Client: The target is the toxin HigB-2 from Enterobacterales: MEYLEFIETSVFTRECKKLLTDDEYKEFQSYLLTDPEAGAVIVGTGGCRKIRWAKQDTGKSSGVRAIYYYYSTAGKLYLLLLYSKSEKDSLTNAEKAQLKAVVAGFKE

The starting binder is a nanobody, numbered sequentially: QVQLVESGGGLVQSGDSLRLSCTASGRLSDFFPIGWYRQAPGKRRELVADIDLLSLKSYADSVKGRFTISRDNTKDTVYLQMNSLKPEDTAVYYCNALGLNLKDEYWGKGTQVTVSS

In silico complex, binder last:
């Protein structure tokens, strides 16, 4: 049996409670457990990935986007940010560089 | 050795506005997130607002629509614009930041905001 540890930032945890139900979050985690590399790599971030997750049974709700880092050799998946499509469409080069610095901290 | 210094607190009347500033001794871009907490007498410290490295903002429900967080990376300063102040906003306001390593947490000494009716 393969084990994967999910590690949430405090920002991710707060946004997750606002944007997803417990069942939707369980589905999201199960999806990433099955395929941790499902999200597209964000160039310039040291390997962070972005994935869209569509809400089920949401009338006017748009999907959410998550930024995460899969540290495969450590068996860890860091859930960094969660936001709605309306809040942010793309990342700037400066933001990508900041994510790279965060990832560097995971590796010491 | 990062230091956060708050300023702009004071005594104001209900309905007034006040702007808090928090200046970091290091680069503001080195924090995720950075923002404001407050603590009223006899109450727990609570999040007021913060801003993450993507410039996405979070607010406590009690301040939404009245308070605005912003930052100026060229001055290494985070601001909290507080409009339509109420007596229940009375508290010590603390600047708080987490380093990009997600381990080092920094707090300012706090600035008193008092809103009289």
């Amino acid at each position: 049996m393969e084990y994967l540890e999910f590690i949430e930032t405090s920002v991710f945890t707060r946004e997750c409670k606002k944007l997803l139900t417990d069942d939707e979050y369980k589905e999201f985690q199960s999806y990433l457990l099955t395929d941790p590399e499902a999200g597209a790599v964000i160039v310039g971030t040291g390997g962070c990935r972005k994935i869209r997750w569509a809400k089920q049974d949401t009338g006017k709700s748009s999907g959410v986007r998550a930024i995460y880092y899969y540290y495969s050799t450590a068996g860890k998946l860091y859930l960094l940010l969660l936001y709605s499509k309306s809040e942010k469409d793309s990342l700037t080069n400066a933001e990508k560089a900041q994510l790279k610095a965060v990832v560097a901290g995971f590796k010491e | 050795q990062v230091q956060l210094v708050e300023s702009g607190g004071g005594l104001v009347q209900s309905g007034d506005s006040l702007r808090l500033s928090c200046t970091a001794s290091g680069r503001l871009s080195d924090f995720f997130p950075i923002g404001w907490y407050r603590q009223a007498p006899g109450k727990r410290r609570e999040l007021v607002a913060d801003i993450d490295l993507l410039s996405l903002k979070s607010y406590a429900d009690s301040v939404k629509g009245r308070f605005t967080i912003s930052r100026d990376n060229t001055k290494d300063t985070v601001y909290l614009q507080m409009n339509s102040l109420k007596p229940e906003d009375t508290a010590v306001y603390y600047c708080n930041a987490l380093g990009l390593n997600l381990k080092d947490e920094y707090w300012g000494k706090g600035t008193q905001v008092t809103v009289s009716s």

Where does it sit?

Consultant: On a hydrophobic patch that includes target V11, L81, L99 and V102, bordered by charged R14, E15, K18, K88 and E95. Every structure and change in binding here is computed, not measured.

Client: The first trial combines S29T and D52T. In CDR1, S29's backbone hydrogen-bonds to target Q98; in CDR2, D52 rests against target L81. What happens to the bound state?

Consultant: It is predicted to be stabilised, making this the current lead. T29 keeps the bond and T52 adds target V11. Removing a charge from hydrophobic surroundings may help, though neither swap is isolated.

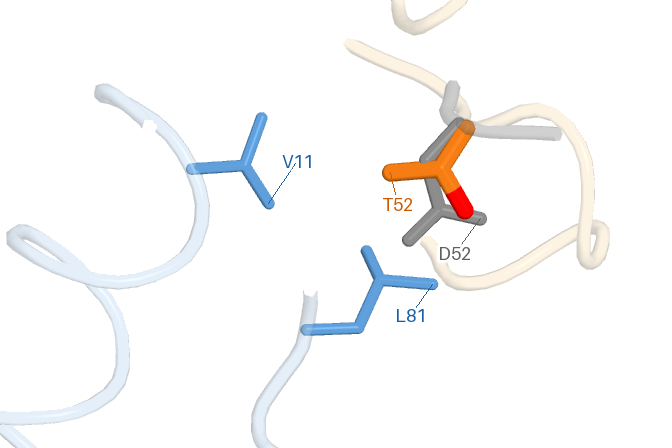
D52T beside target V11 and L81, with the old side chain gray, the new one orange and target residues blue. In every panel, a dashed line is a polar contact in that particular model; the text follows the consensus of the predictions, so the two can differ.

Client: Would S55K with L56S help or hurt? S55 grazes target E95, while L56 lies against Y83, E87 and K88.

Consultant: Hurt badly, by prediction, and no reliable pose emerges. Serine may forfeit leucine's packing, or lysine may repel target K88.

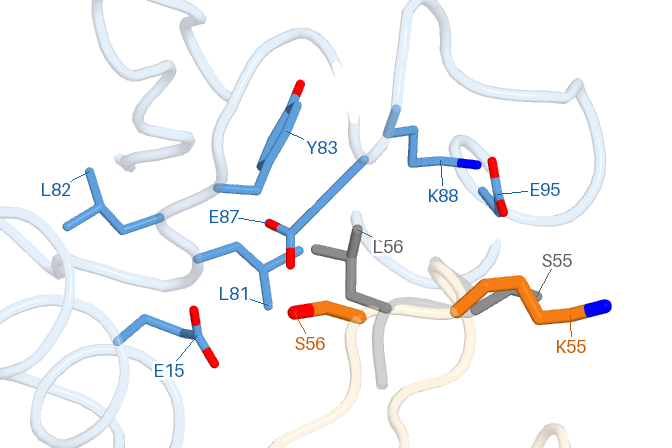
L56S and S55K near target Y83, E87, K88 and E95.

Client: How does D50Q with L102S rank? D50 forms a salt bridge with target R14, and CDR3's L102 touches target V102 and F106.

Consultant: Far below the current lead in predicted binding, without a dependable placement. Losing either the charge pair or the hydrophobic contact could explain it.

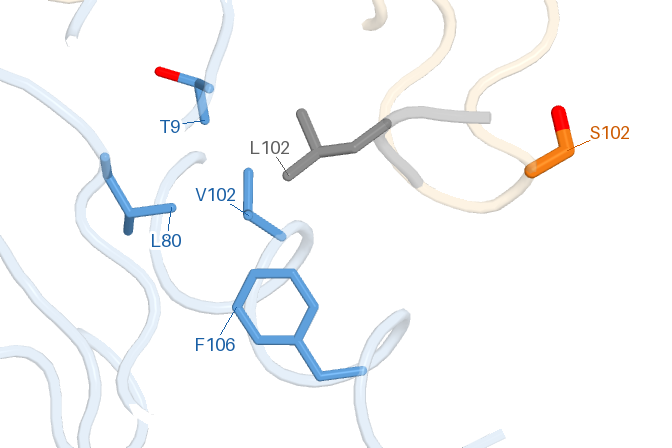
L102S near target V102 and F106, with the variant laid onto the earlier design's pose.

Client: Any penalty from T29S, T52F and S58G? T29 bonds to target Q98, T52 touches V11 and L81, and S58 hydrogen-bonds to E15 and K18.

Consultant: None; the prediction is a bonus, and all three carry forward. S29 keeps its bond, G58 gives up both of serine's, and F52 spans target V11, E15 and L81. The ring's extra coverage plausibly outweighs that loss.

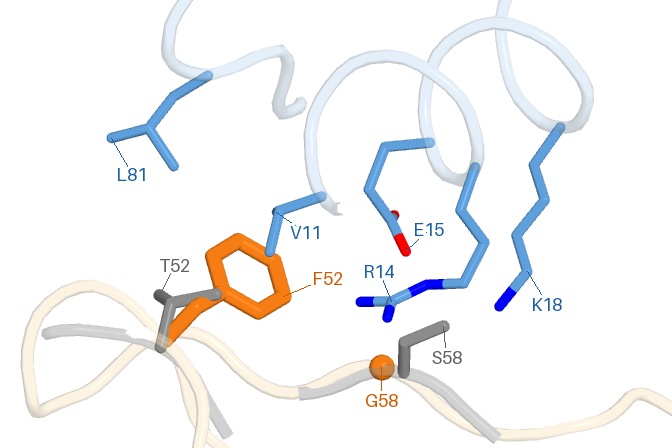
T52F and S58G with target V11, E15, K18 and L81.

Client: Tighter or looser with P33V and G58S? P33 touches target V11; G58 only skims R14 and E15.

Consultant: Tighter, as modelled, so this becomes the current lead. V33 still touches target V11, while S58 regains hydrogen bonds to E15 and K18. Those bonds may contribute, as may replacing a rigid proline.

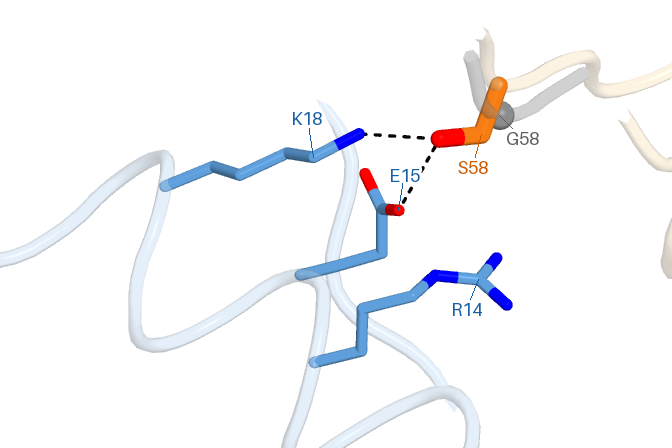
G58S beside target R14, E15 and K18.

Client: How do K57P, S58A and L102Y affect the bound state? K57 brushes target E87, S58 bonds to E15 and K18, and L102 contacts target V102 and F106.

Consultant: It is predicted to be strongly destabilised. P57 has no lasting contact, A58 loses the hydrogen bonds, and Y102 moves to target T9. Both lost interactions probably matter, and proline may strain the loop.

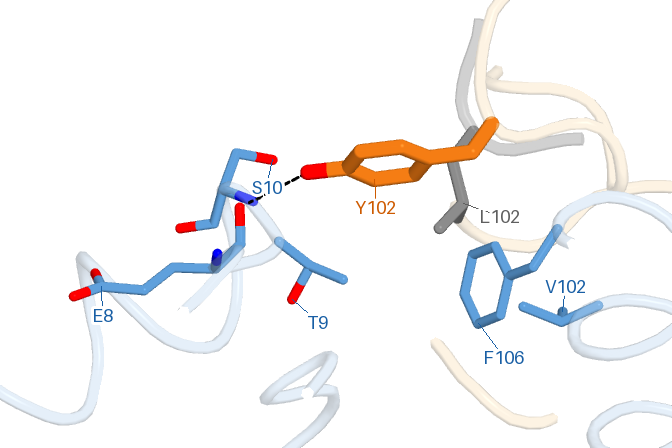
L102Y with target T9, V102 and F106.

Client: Would S29K with L98S help or hurt? S29 has its backbone bond to target Q98, and binder L98 hardly reaches target S10.

Consultant: Neither, really, in the prediction, so the current lead stays. S98 drops a marginal contact, and K29 keeps the bond, presumably because it needs only backbone.

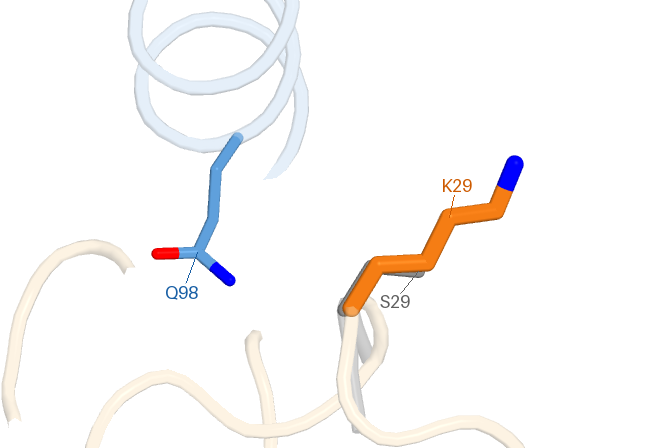
S29K beside target Q98.

Client: Where does L53F with K103R rank? L53 touches target L81, E95 and L99; K103 has no persistent contact.

Consultant: Above the current lead in predicted binding, so both swaps stay. F53 keeps those neighbours and adds target I67, K88 and L91. R103 remains out of contact, suggesting, without proving, that the gain comes from the ring filling a pocket.

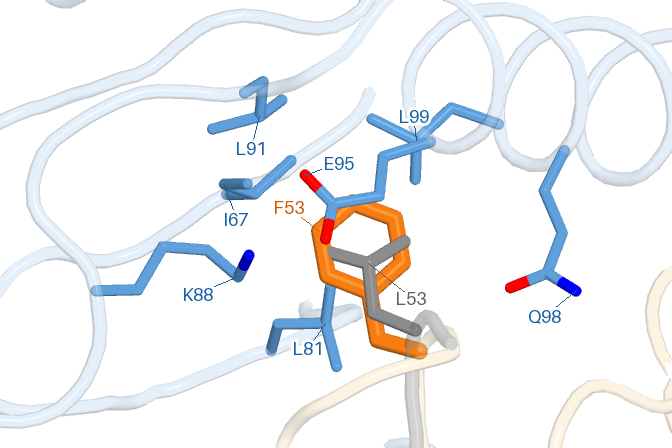
L53F among target I67, L81, K88, L91, E95 and L99.

Client: Any penalty from F53H and L54Y? F53 occupies that pocket, and L54 now lies along target A94, E95 and Q98.

Consultant: Yes, a large predicted penalty. H53 sits where L54 was, Y54 scarcely reaches target E95, and binder F52 loses target V11 and E15. Histidine may be too polar for the pocket.

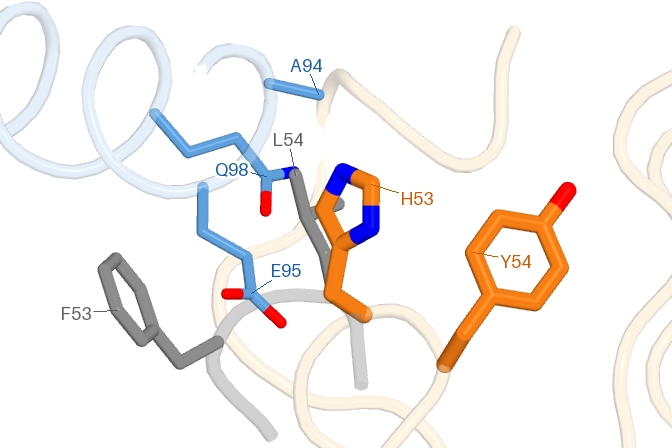
F53H and L54Y near target A94, E95 and Q98, with the old binder laid onto the new pose.

Client: Tighter or looser with L54W and L102I? L54 contacts target A94, E95 and Q98; L102 contacts target V102 and F106.

Consultant: Much looser, by prediction. The pose shifts: W54 meets target L81, K88 and E95, I102 meets T9, Y78 and F106, and CDR1's backbone bonds to target Q98 vanish. Tryptophan's bulk or isoleucine's branching may force the move.

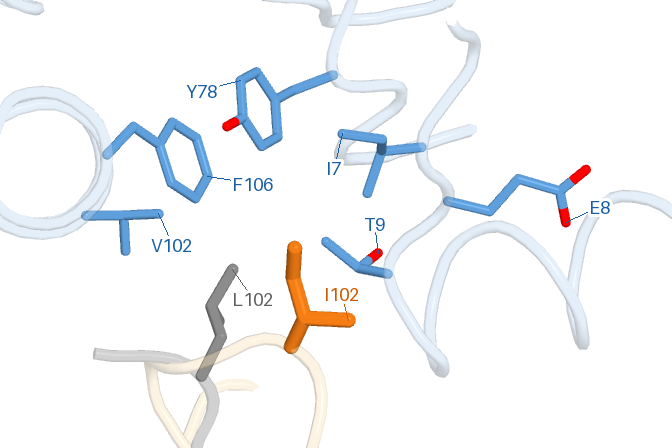
L102I with target T9, Y78, V102 and F106.

Client: What do F31L, F32R and F53G do to the bound state? F31's backbone bonds to target Q98, F32 covers T9, V11, L81 and V102, and F53 fills its pocket.

Consultant: It is predicted to be severely destabilised, with no trustworthy pose. Putting a charge on the hydrophobic patch while emptying the pocket probably removes the heart of the interface.

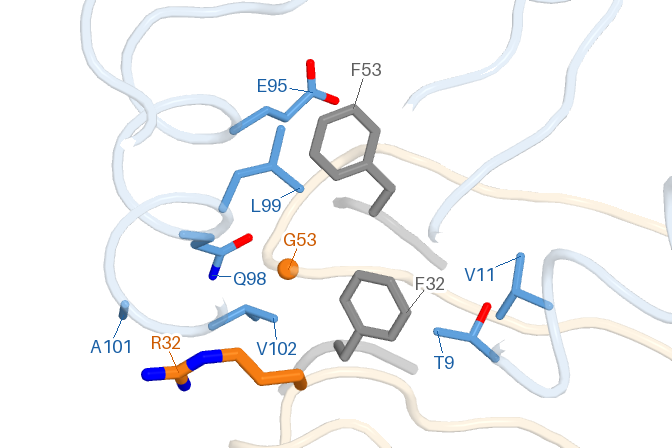
F32R and F53G near target T9, V11, L99 and V102.

Client: Would S29R with Y59A help or hurt? S29 bonds to target Q98, and Y59 just brushes K18.

Consultant: Neither; predicted binding is about unchanged, and the current lead stands. R29 retains the backbone bond, while A59 loses a contact that apparently matters little.

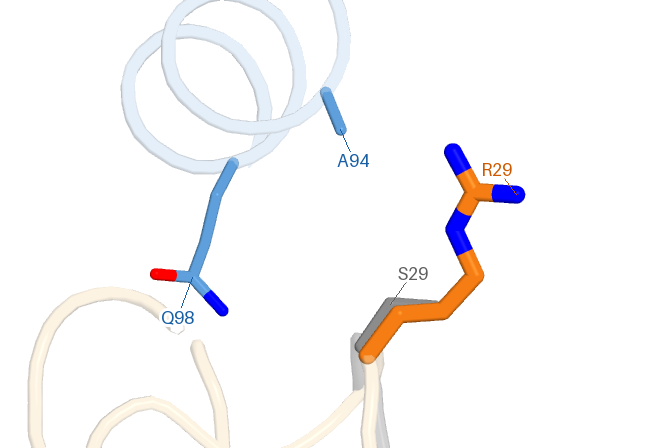
S29R near target A94 and Q98.

Client: How does F52L with L100Y rank? F52 touches target V11, E15 and L81; L100 touches Q98 and V102.

Consultant: Far below the current lead, as computed. L52 loses target E15. Y100 adds a hydrogen bond to target Q98, but binder F31's bond to it disappears, and F53 loses target I67 and K88. The new bond seemingly cannot repay the disturbed fit.

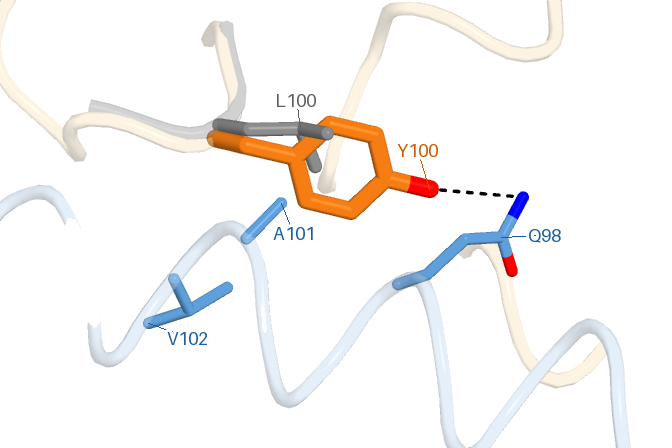
L100Y beside target Q98, A101 and V102.

Client: Any penalty from F32Y, S58G and L100I? F32 covers target T9, V11, L81 and V102, S58 now bonds only to K18, and L100 touches Q98 and V102.

Consultant: Yes, a predicted penalty. Y32 hydrogen-bonds to target L80's backbone but leaves V11 and L81. G58 loses its bond, and I100 loses target V102. Reduced hydrophobic packing is one likely cause.

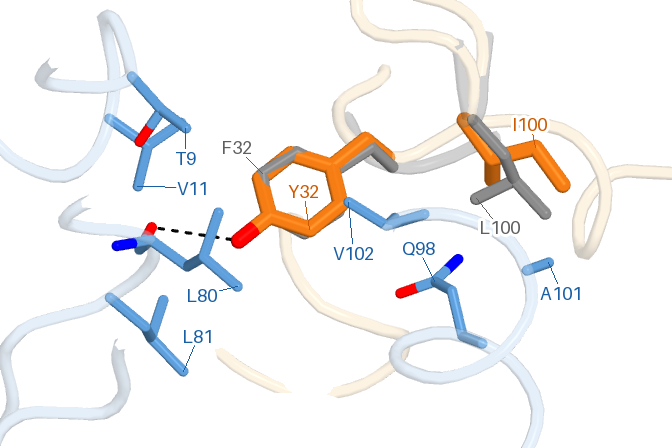
F32Y and L100I with target V11, L80, L81, Q98 and V102.

Client: Tighter or looser with F32S and S58E? F32 covers the hydrophobic patch, and S58 bonds to target K18.

Consultant: Predicted to be far looser. E58 forms salt bridges with target R14 and K18, but sits near the like-charged E15. S32 only grazes target Q98, and binder F53 loses several pocket contacts. Charge pairs at the rim apparently cannot replace the central ring.

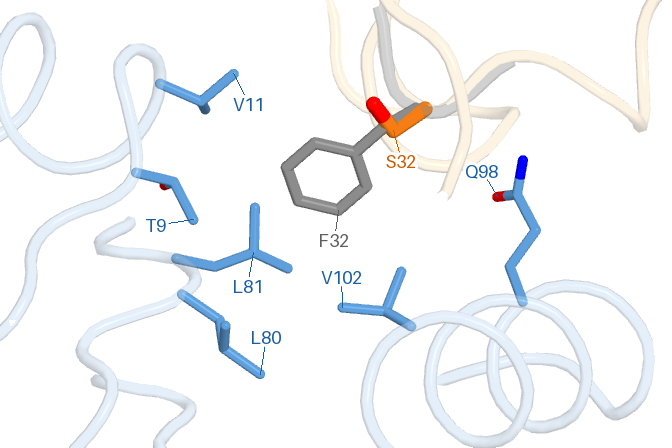
F32S with target T9, V11, L81, Q98 and V102.

Client: And the bound state with F32Q and F52R? Both phenylalanines contact target V11 and L81.

Consultant: Greatly destabilised in the prediction, which finds no convincing pose. Polar side chains would be costly to bury here, and arginine may also repel target R14.

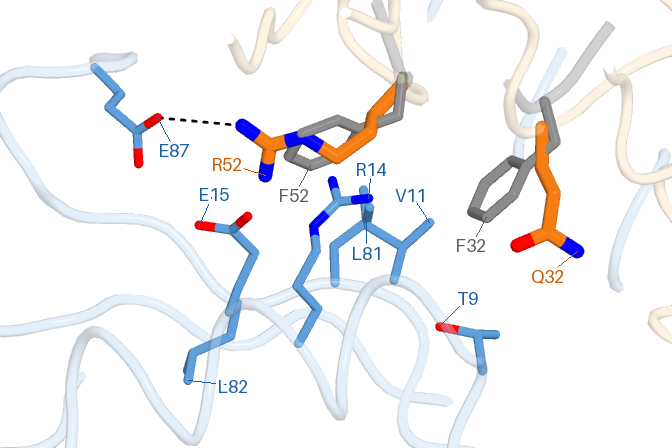
F52R and F32Q near target V11, R14, E15 and L81.

Client: Would F31Y with F32W help or hurt? F31's backbone bonds to target Q98, and F32 touches T9, V11, L81 and V102.

Consultant: Neither, really; predicted binding is roughly level, so neither swap is kept. Y31 preserves the bond. W32 trades target T9 for L80, Q98 and L99 while holding V11, L81 and V102, suggesting that a larger ring fits without extra benefit.

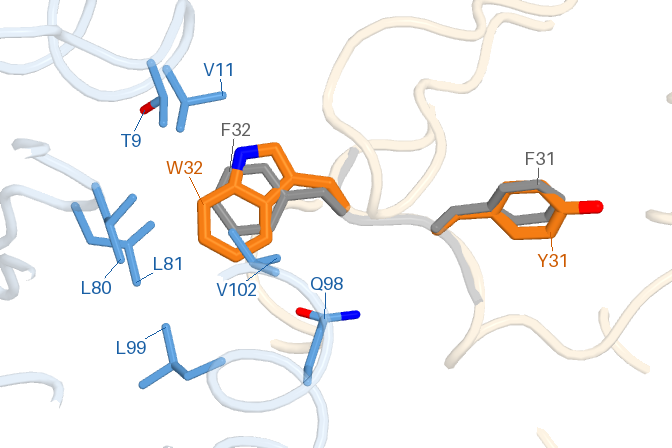
F32W and F31Y among target V11, L80, L81, Q98, L99 and V102.

Client: Which design comes out best?

Consultant: The one from the L53F and K103R trial: QVQLVESGGGLVQSGDSLRLSCTASGRLSDFFVIGWYRQAPGKRRELVADIFFLSLKSYADSVKGRFTISRDNTKDTVYLQMNSLKPEDTAVYYCNALGLNLRDEYWGKGTQVTVSS

It differs from the start by P33V, D52F, L53F and K103R. Its predicted binding is far better, and its modelled interface is confident.

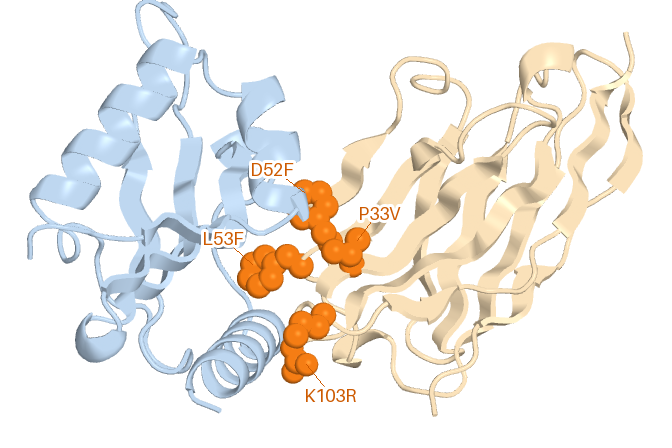
The final complex, target pale blue and binder pale orange, with side chains that differ from the start as orange spheres.

Client: So what does this target want from a binder?

Consultant: The predictions favor three aromatic anchors: phenylalanine or tryptophan at binder 32 over target V11, L81 and V102; F52 against target V11, E15 and L81; and F53 in the pocket lined by target I67, L91 and L99. Around them, they favor leucines at binder 54, 56, 100 and 102, D50 paired with target R14, and S58 bonding to target K18. Binder 29 and 31 reach target Q98 through backbone and tolerate some variation.

Since the swaps come in groups, individual blame is uncertain. Still, the predictions argue against small or polar replacements for the anchors, bulky rings at binder 54, 100 and 102, and trading hydrophobic packing for an extra hydrogen bond or salt bridge.